The target is a sulfur transfer protein involved in thiamine biosynthesis, from Euryarchaeota.

Target sequence: MKVKVKVSLVGFEPKEKELILEENSTYLDILNIFSINPESVLILKDGSPVPLDDVVEEGEIKIMKVISGG

Starting antibody Fv, with each chain numbered sequentially: VH: EVQLQQSGPELVKPGASVKVSCKASGYSSDSFVNYWVKQSHGKSLEWIGYIVPYNDFTSYNQKFKGKATLTVDKSSSTAFMHLNSLTSEDSAVYYCARDFHSGGEKKEYWGQGTSVTVSS VL: DIVLTQSPASLAVSLGQRATISCKASQSDGDDDFYVFNWYQQKPGQPPKLLIYAASNLASAIPARFSGSGSGTDFTLNIHPVQEEDAATYYCQQTDPYVYTFGGGTKLEIK

Structure prediction before any mutation:
């Protein structure tokens, strides 16, 4: 079963994108789709960070840039 | 099961510094955020700041910039908060917490609190 | 700077009745996809306990008599029916990705 996720990006383009992912996709897989360095971001669901190796759940997430000095 | 164990109470003189530790056990993860909260006696909660363990990114409440410094030792799964130049206004209970979303729900763990008393 | 104003500062509610606690933010987030609103319960000598996250989601192991609602700048915590163990102080909290703010608290007593 495929999983629908709305992704909002802070500090990246595109600002929003809806993804349709294979069952058991991880949050790291989403970062790979956007070619984002995992060590430069937090992924937030309902305001809380998600572990990158967790399986993606339907709904909305935010990817925000967290960079030293920022 | 995740448990956060904070260091014991501190009784210190004005002008001193204190370093509060918060050690996690039962679950180790770099993906969550360690945050700290101050509560003076009979007062509301004040957020101090957070640190992201995997890249040491920090964000502070403006009120605590220059007062508090947050660090993490990943090898021991321990977060630290350093408070400098202590005054009586810094006397409070300090909590550490970890926050993350997994399994369809928000998961939040709190330490037991560390009492800091600055002698007048 | 966001200020969260809770009302009332304290209330006394009869066992079995409804308690309603309000939290108002001094400004909305405009683009608002980043602001998250939570409710906490705290009893003396204990750390805070998460009740409601993201305005209306019930936290794990929290009884269904707790509910949250609201949007924009106005948020509400409801407790119905109120029970003896609900005597506590309640805090609202607003988070954005970089900044967290707590309300001043509301003390609930059972009369």
């Amino acid at each position: 079963m495929k999983v629908k996720v709305k992704v909002s990006l802070v500090g990246f383009e595109p600002k929003e994108k809806e993804l349709i992912l294979e069952e058991n996709s991880t949050y790291l897989d989403i970062l790979n789709i956007f070619s984002i360095n995992p060590e430069s971001v937090l992924i937030l669901k309902d305001g809380s960070p998600v572990p990158l190796d967790d399986v993606v759940e339907e709904g909305e997430i935010k990817i925000m840039k967290v960079i030293s000095g920022g | 099961e995740v448990q956060l164990q904070q260091s014991g109470p501190e009784l210190v003189k004005p002008g001193a510094s204190v370093k509060v530790s918060c050690k996690a056990s039962g679950y180790s993860s770099d993906s969550f955020v360690n945050y700290w909260v101050k509560q003076s006696h009979g007062k509301s909660l004040e957020w101090i700041g957070y640190i992201v363990p995997y890249n040491d990114f920090t964000s502070y409440n403006q009120k605590f910039k220059g007062k508090a410094t947050l660090t993490v030792d990943k090898s021991s799964s321990t977060a630290f908060m350093h408070l400098n130049s202590l005054t009586s206004e810094d006397s409070a209970v300090y909590y550490c917490a970890r926050d993350f979303h997994s399994g369809g729900e928000k998961k939040e763990y709190w330490g037991q609190g560390t009492s800091v008393t600055v002698s007048s | 700077d966001i200020v969260l104003t809770q009302s009332p500062a304290s209330l006394a509610v009869s066992l079995g009745q409804r308690a309603t606690i309000s939290c108002k933010a001094s400004q909305s987030d405009g683009d608002d996809d980043f602001y998250v609103f939570n409710w906490y319960q705290q009893k003396p000598g204990q750390p805070p306990k998460l009740l409601i996250y993201a305005a209306s989601n019930l936290a794990s192991a929290i009884p269904a008599r707790f509910s949250g609602s609201g949007s924009g700048t106005d948020f509400t915590l409801n407790i119905h029916p109120v029970q003896e163990e609900d005597a506590a102080t309640y805090y609202c909290q607003q988070t954005d990705p970089y900044v967290y703010t707590f309300g001043g608290g509301t003390k609930l007593e059972i009369k």

All structures and binding changes here are computed predictions, not laboratory observations.

The first design pairs heavy-chain Y54M with light-chain Y53W and scores above the starting antibody. In CDR-H2, methionine keeps the tyrosine's contact with target Glu39 but gives up Leu42 and a hydrogen bond to the Val41 backbone. The framework tryptophan rests against target Asp46, as its predecessor did, and heavy-chain His101 gains a hydrogen bond to target Glu57. Neither change can be credited alone, and both enter the working design.

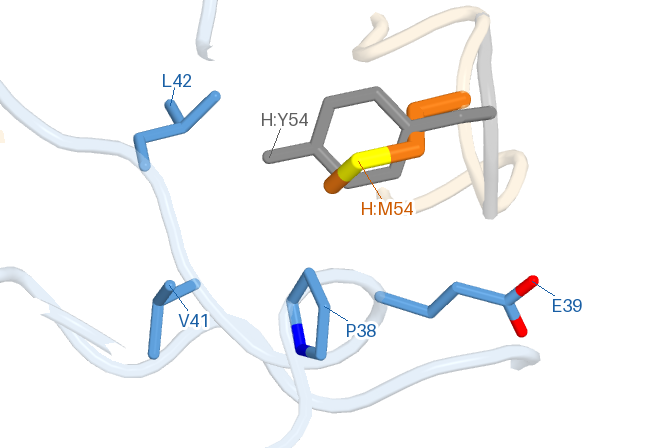
Heavy-chain Y54M, with the old side chain gray, the new one orange, and target Pro38, Glu39, Val41 and Leu42 blue. Here and below, any dashes link polar atoms that lie close in one sampled model; the text counts only contacts that most of the models share.

Heavy-chain K106R is expected to reduce affinity sharply. The CDR-H3 lysine hydrogen-bonds to target Ser48, which arginine only grazes, and a new contact between light-chain Phe34 and target Leu44 does not compensate. Since the charge is unchanged, the fit of the side chain's tip probably matters. Lysine stays.

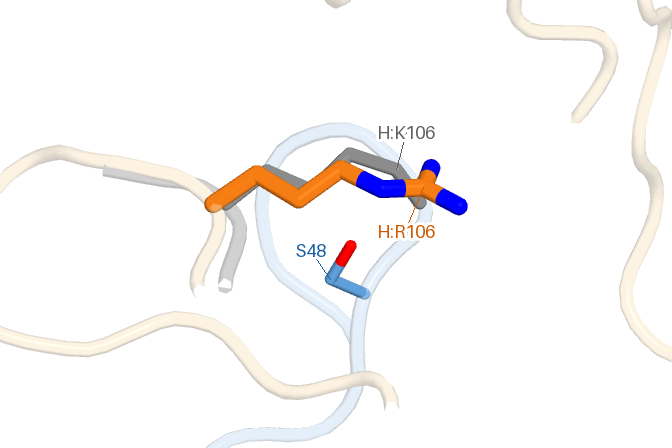
Heavy-chain K106R beside target Ser48.

Changing CDR-H1 with heavy-chain S29G/F32W leaves the score about the same. The original residues only brush target Pro51 and Pro49, respectively, and their replacements make no lasting contact. There is little to lose here, and the pair is not kept.

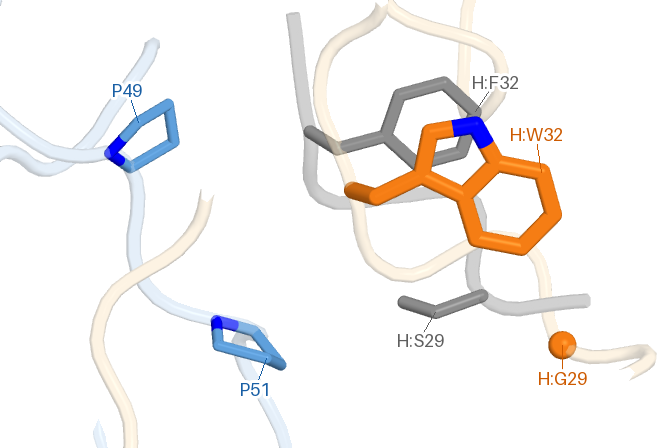
Heavy-chain S29G/F32W with target Pro49 and Pro51.

Heavy-chain S31F, in the same loop, scores level with the working design. Serine sits against target Pro51, whereas the larger phenylalanine finds no stable partner, and heavy-chain Val33 loses target Pro49. These losses barely register, and serine is retained.

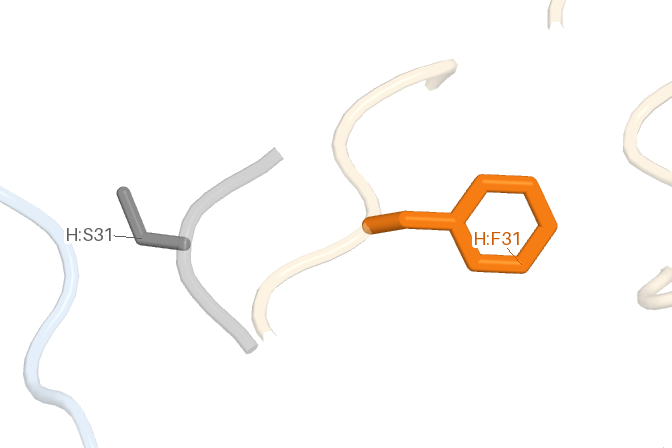
Heavy-chain S31F, with the old binder overlaid on the new pose.

The design with heavy-chain D99T is inferior by the score. The CDR-H3 aspartate lies against target Ser48 and hydrogen-bonds to it, while threonine merely skims Ser48 and Pro49. Heavy-chain Met54 also loses target Glu39. As with heavy-chain Lys106, giving up a bond to target Ser48 appears costly, so aspartate remains.

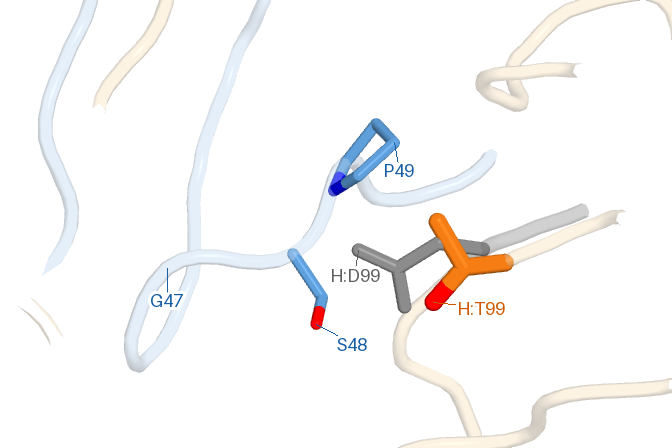
Heavy-chain D99T near target Gly47, Ser48 and Pro49.

Heavy-chain M54S scores below the working design. Methionine reaches target Glu39, but serine holds no steady contact, probably because it is too short to span the gap. Methionine stays.

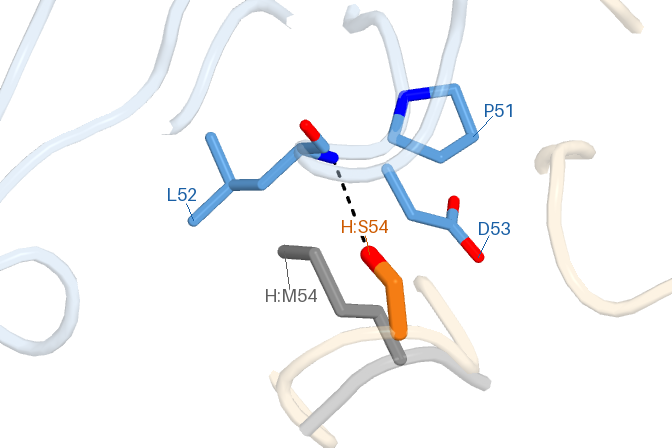
Heavy-chain M54S near target Pro51, Leu52 and Asp53, with the old binder overlaid on the new pose.

Heavy-chain F100G is expected to enhance affinity. This CDR-H3 phenylalanine only grazes target Ser48, Pro49 and Pro51, and glycine still brushes the first two. The gains come elsewhere: heavy-chain Ser29 and Phe32 settle against target Pro51, while heavy-chain Met54 trades target Glu39 for the nonpolar Leu52. Removing the bulky ring may let neighboring loops fit more closely. The change joins the working design.

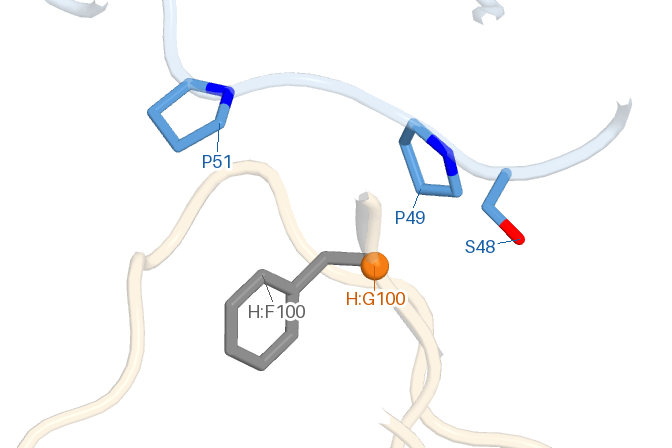
Heavy-chain F100G with target Ser48, Pro49 and Pro51.

Light-chain F34A makes little difference to predicted affinity. The CDR-L1 phenylalanine lies against target Val10 and Lys62, whereas alanine scarcely reaches Lys62. The ring's contacts seem to contribute little, though the working design keeps it.

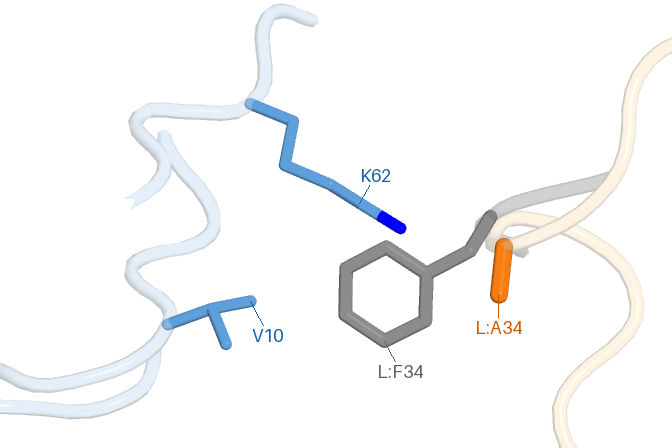
Light-chain F34A beside target Val10 and Lys62.

With heavy-chain Y50D, the score falls far below that of the working design. The CDR-H2 tyrosine makes only glancing contact with target Leu42. Aspartate has no steady contact, and the antibody adopts a different pose. The tyrosine may support the shape of the binding site in a way a small charged residue cannot, and it is retained.

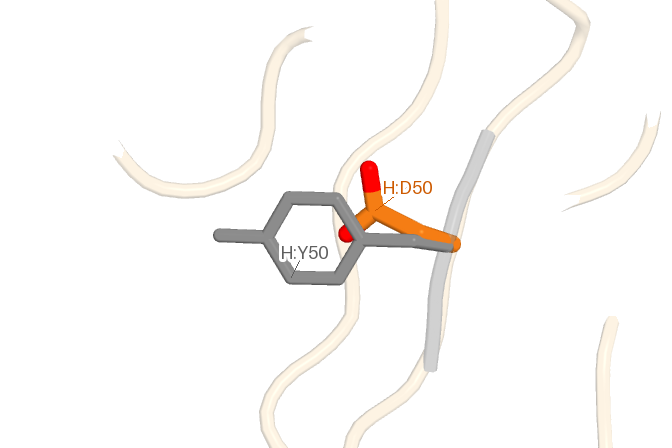
Heavy-chain Y50D, with the old binder overlaid on the new pose.

Combining heavy-chain F32D with light-chain F34I gives a far inferior design by the score. Aspartate loses the ring's contact with target Pro51 and only brushes Pro49, while isoleucine keeps target Lys62 but loses Val10. Heavy-chain Asp99 gains contact with target Ser48, but heavy-chain His101 loses its bond to target Glu57. Replacing proline's aromatic partner with a charge is a plausible cause, although neither change is tested alone. Both are dropped.

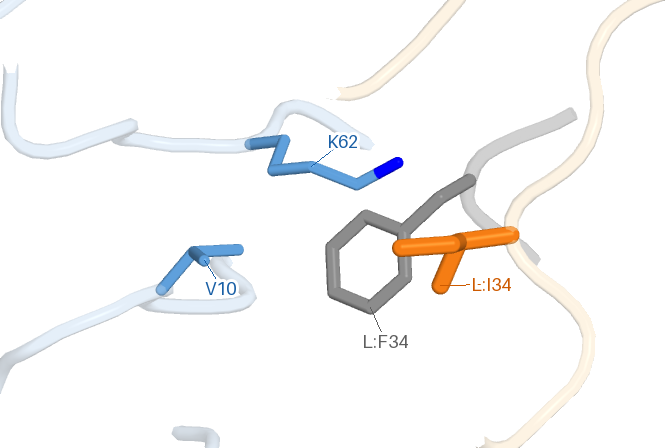
Light-chain F34I beside target Val10 and Lys62.

Light-chain V36I scores about even with the working design. Either side chain at this CDR-L1 position rests against target Asp46 and Gly47, so the extra carbon finds no new partner. Valine stays.

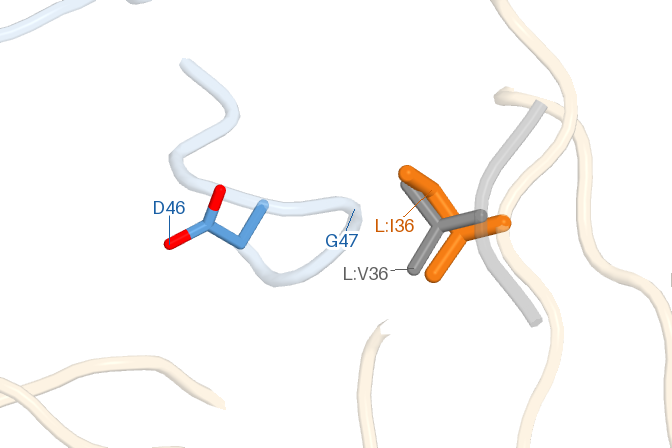
Light-chain V36I with target Asp46 and Gly47.

Heavy-chain G104K is expected to reduce affinity. The CDR-H3 glycine hydrogen-bonds to target Glu57 through its backbone. Lysine leans against that glutamate without making the bond, and heavy-chain His101 loses its own bond to it. Glycine may permit a loop shape that a long side chain disturbs, and it is kept.

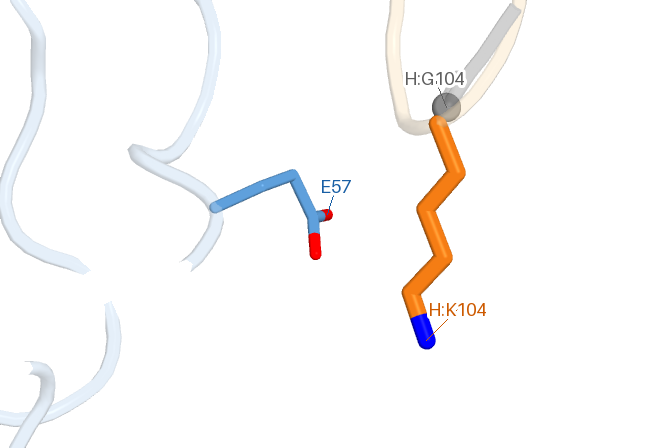
Heavy-chain G104K beside target Glu57.

Heavy-chain F57Y/G104R scores below the working design. The CDR-H2 tyrosine touches target Ile67 as well as Val66, and arginine replaces the backbone bond to target Glu57 with a salt bridge. Heavy-chain His101 gains contacts with target Lys45 and Pro49, but heavy-chain Ser29 and Phe32 leave target Pro51, and heavy-chain Met54 shifts from target Leu52 back to Glu39. The lost contacts may outweigh the salt bridge, though the two changes cannot be separated. Neither is adopted.

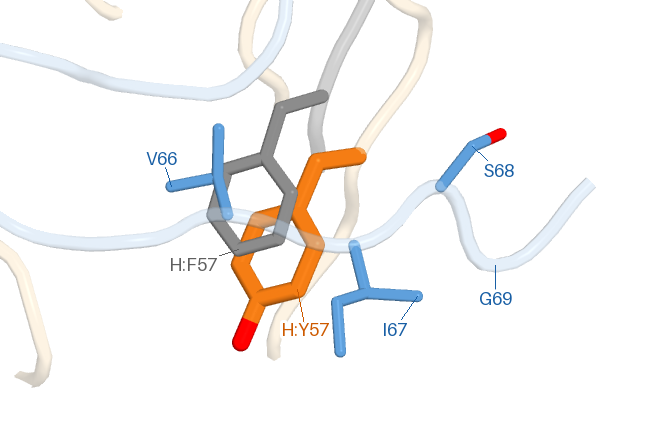
Heavy-chain F57Y with target Val66, Ile67, Ser68 and Gly69.

The design with heavy-chain V33L is superior by the score. Both valine and leucine at this CDR-H1 position sit against target Pro49, so the contacts alone do not explain the gain. Leucine's longer nonpolar side chain may fit the proline ring more snugly. It becomes part of the working design.

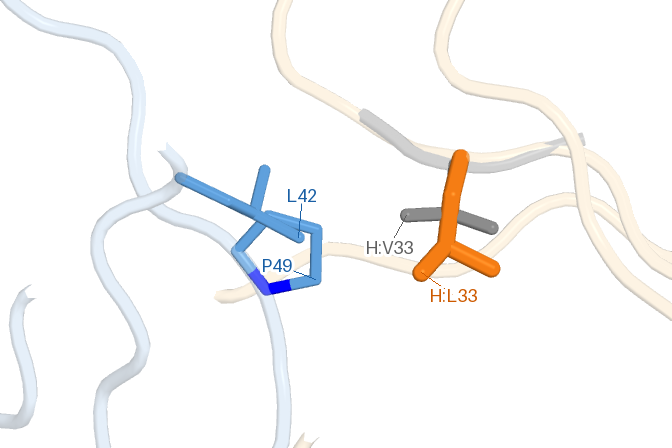
Heavy-chain V33L near target Leu42 and Pro49.

Light-chain F34Q leaves predicted affinity essentially unchanged. Like alanine, glutamine gives up target Val10 and only skims Lys62, again suggesting that an aromatic ring is optional here. The change is not carried forward.

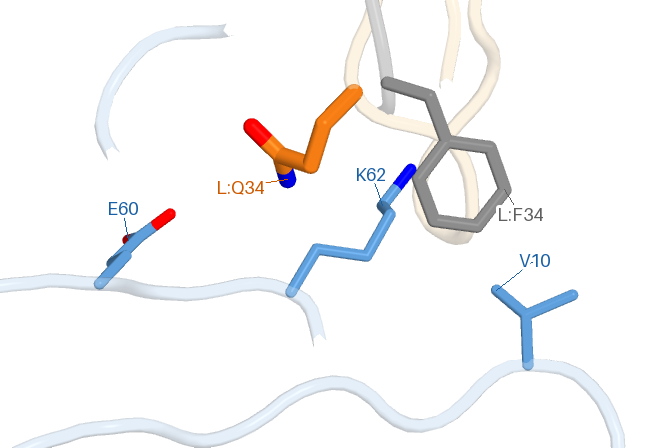
Light-chain F34Q with target Val10, Glu60 and Lys62.

Heavy-chain Y50I/V52R is expected to reduce affinity greatly. Isoleucine loses the tyrosine's faint contacts with target Leu42 and Met64. Arginine keeps valine's contact with target Leu42 and adds a hydrogen bond to the Val41 backbone. The cost could come from removing the tyrosine, from placing a charge on a nonpolar patch, or from both. The pair is discarded.

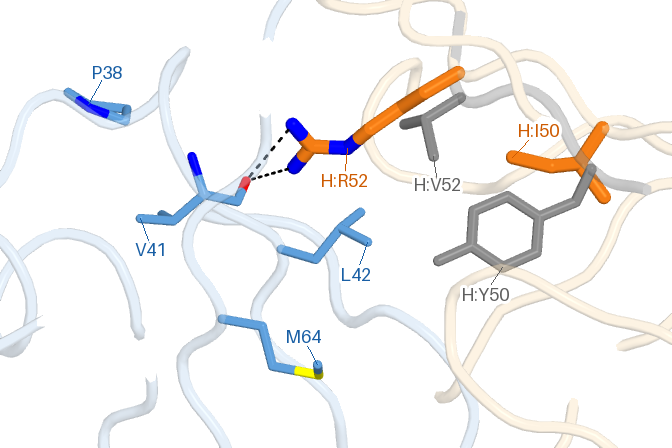
Heavy-chain Y50I/V52R with target Pro38, Val41, Leu42 and Met64.

Light-chain D33E scores on a par with the working design. The CDR-L1 aspartate hardly meets target Lys62, while glutamate hydrogen-bonds to it through its own backbone. The added bond brings no clear benefit, so aspartate stays.

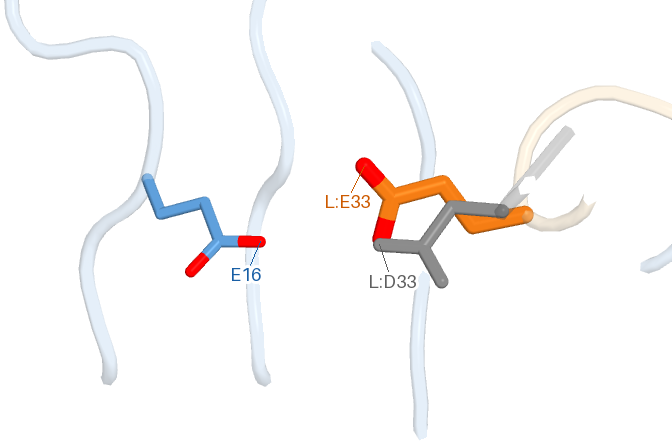
Light-chain D33E with target Glu16.

Heavy-chain S31G/G100Q is neither superior nor inferior by the score. Glycine keeps some of serine's light contacts around target Pro49 to Pro51. Glutamine settles against target Pro51 as heavy-chain Phe32 leaves it, and heavy-chain Asp99 gains contact with target Ser48. This looks like an even exchange, and neither change is kept.

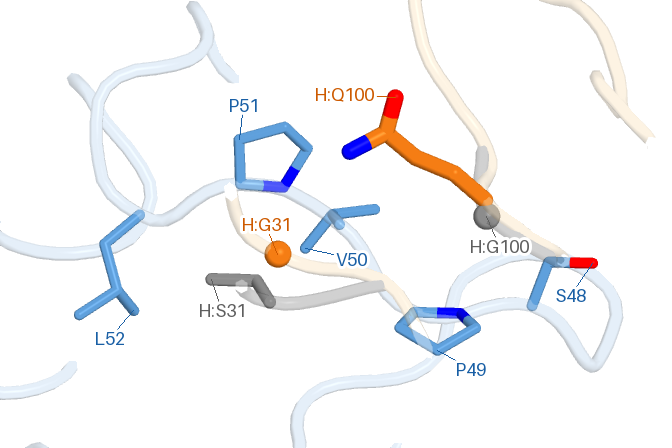
Heavy-chain S31G/G100Q with target Ser48, Pro49, Val50, Pro51 and Leu52.

The best design overall carries heavy-chain V33L/Y54M/F100G and light-chain Y53W. It scores far above the starting antibody, and its interface is predicted with confidence.

Final sequence: VH: EVQLQQSGPELVKPGASVKVSCKASGYSSDSFLNYWVKQSHGKSLEWIGYIVPMNDFTSYNQKFKGKATLTVDKSSSTAFMHLNSLTSEDSAVYYCARDGHSGGEKKEYWGQGTSVTVSS VL: DIVLTQSPASLAVSLGQRATISCKASQSDGDDDFYVFNWYQQKPGQPPKLLIWAASNLASAIPARFSGSGSGTDFTLNIHPVQEEDAATYYCQQTDPYVYTFGGGTKLEIK

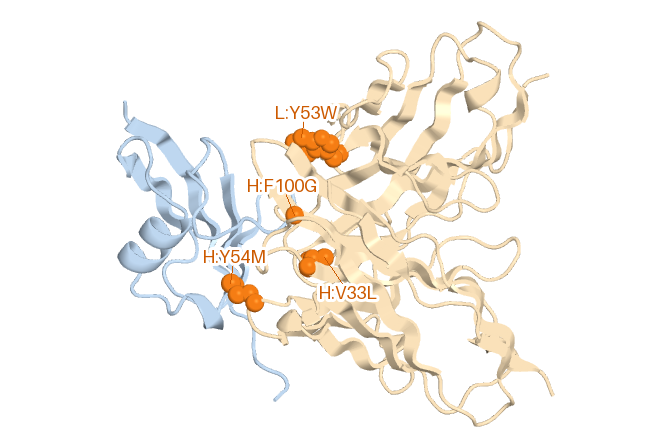
The final complex, with the target pale blue, the binder pale orange and side chains that differ from the start shown as orange spheres.

The predictions favor a binder that meets the target's Lys45 to Glu57 stretch with precise hydrogen bonds and well-fitted nonpolar side chains. The heavy-chain CDR-H3 supplies the bonds: Asp99 and Lys106 to target Ser48, Ser102 to target Asp54, and His101 and the Gly104 backbone to target Glu57. Nonpolar contact comes from heavy-chain Leu33 on target Pro49, the heavy-chain Phe32 ring on target Pro51, and the long heavy-chain Met54 on target Leu52. At heavy-chain position 100, glycine is preferred to phenylalanine, and glutamine appears tolerable.

Around this center, heavy-chain Val52 and Phe57 cover target Leu42, Val66 and Ile67, and light-chain Pro97 and Tyr98 cover target Met64. Light-chain Val36, Trp53 and Ala54 border target Asp46. Light-chain positions 33, 34 and 36 accept the single changes tried, without gain.

The predictions argue against disturbing the partners of target Ser48, shortening heavy-chain Met54 to serine, or putting a long basic residue in place of heavy-chain Gly104. They also favor keeping heavy-chain Tyr50, however little it touches the target. Charges at heavy-chain positions 32 and 52 look risky, though that evidence comes only from paired changes.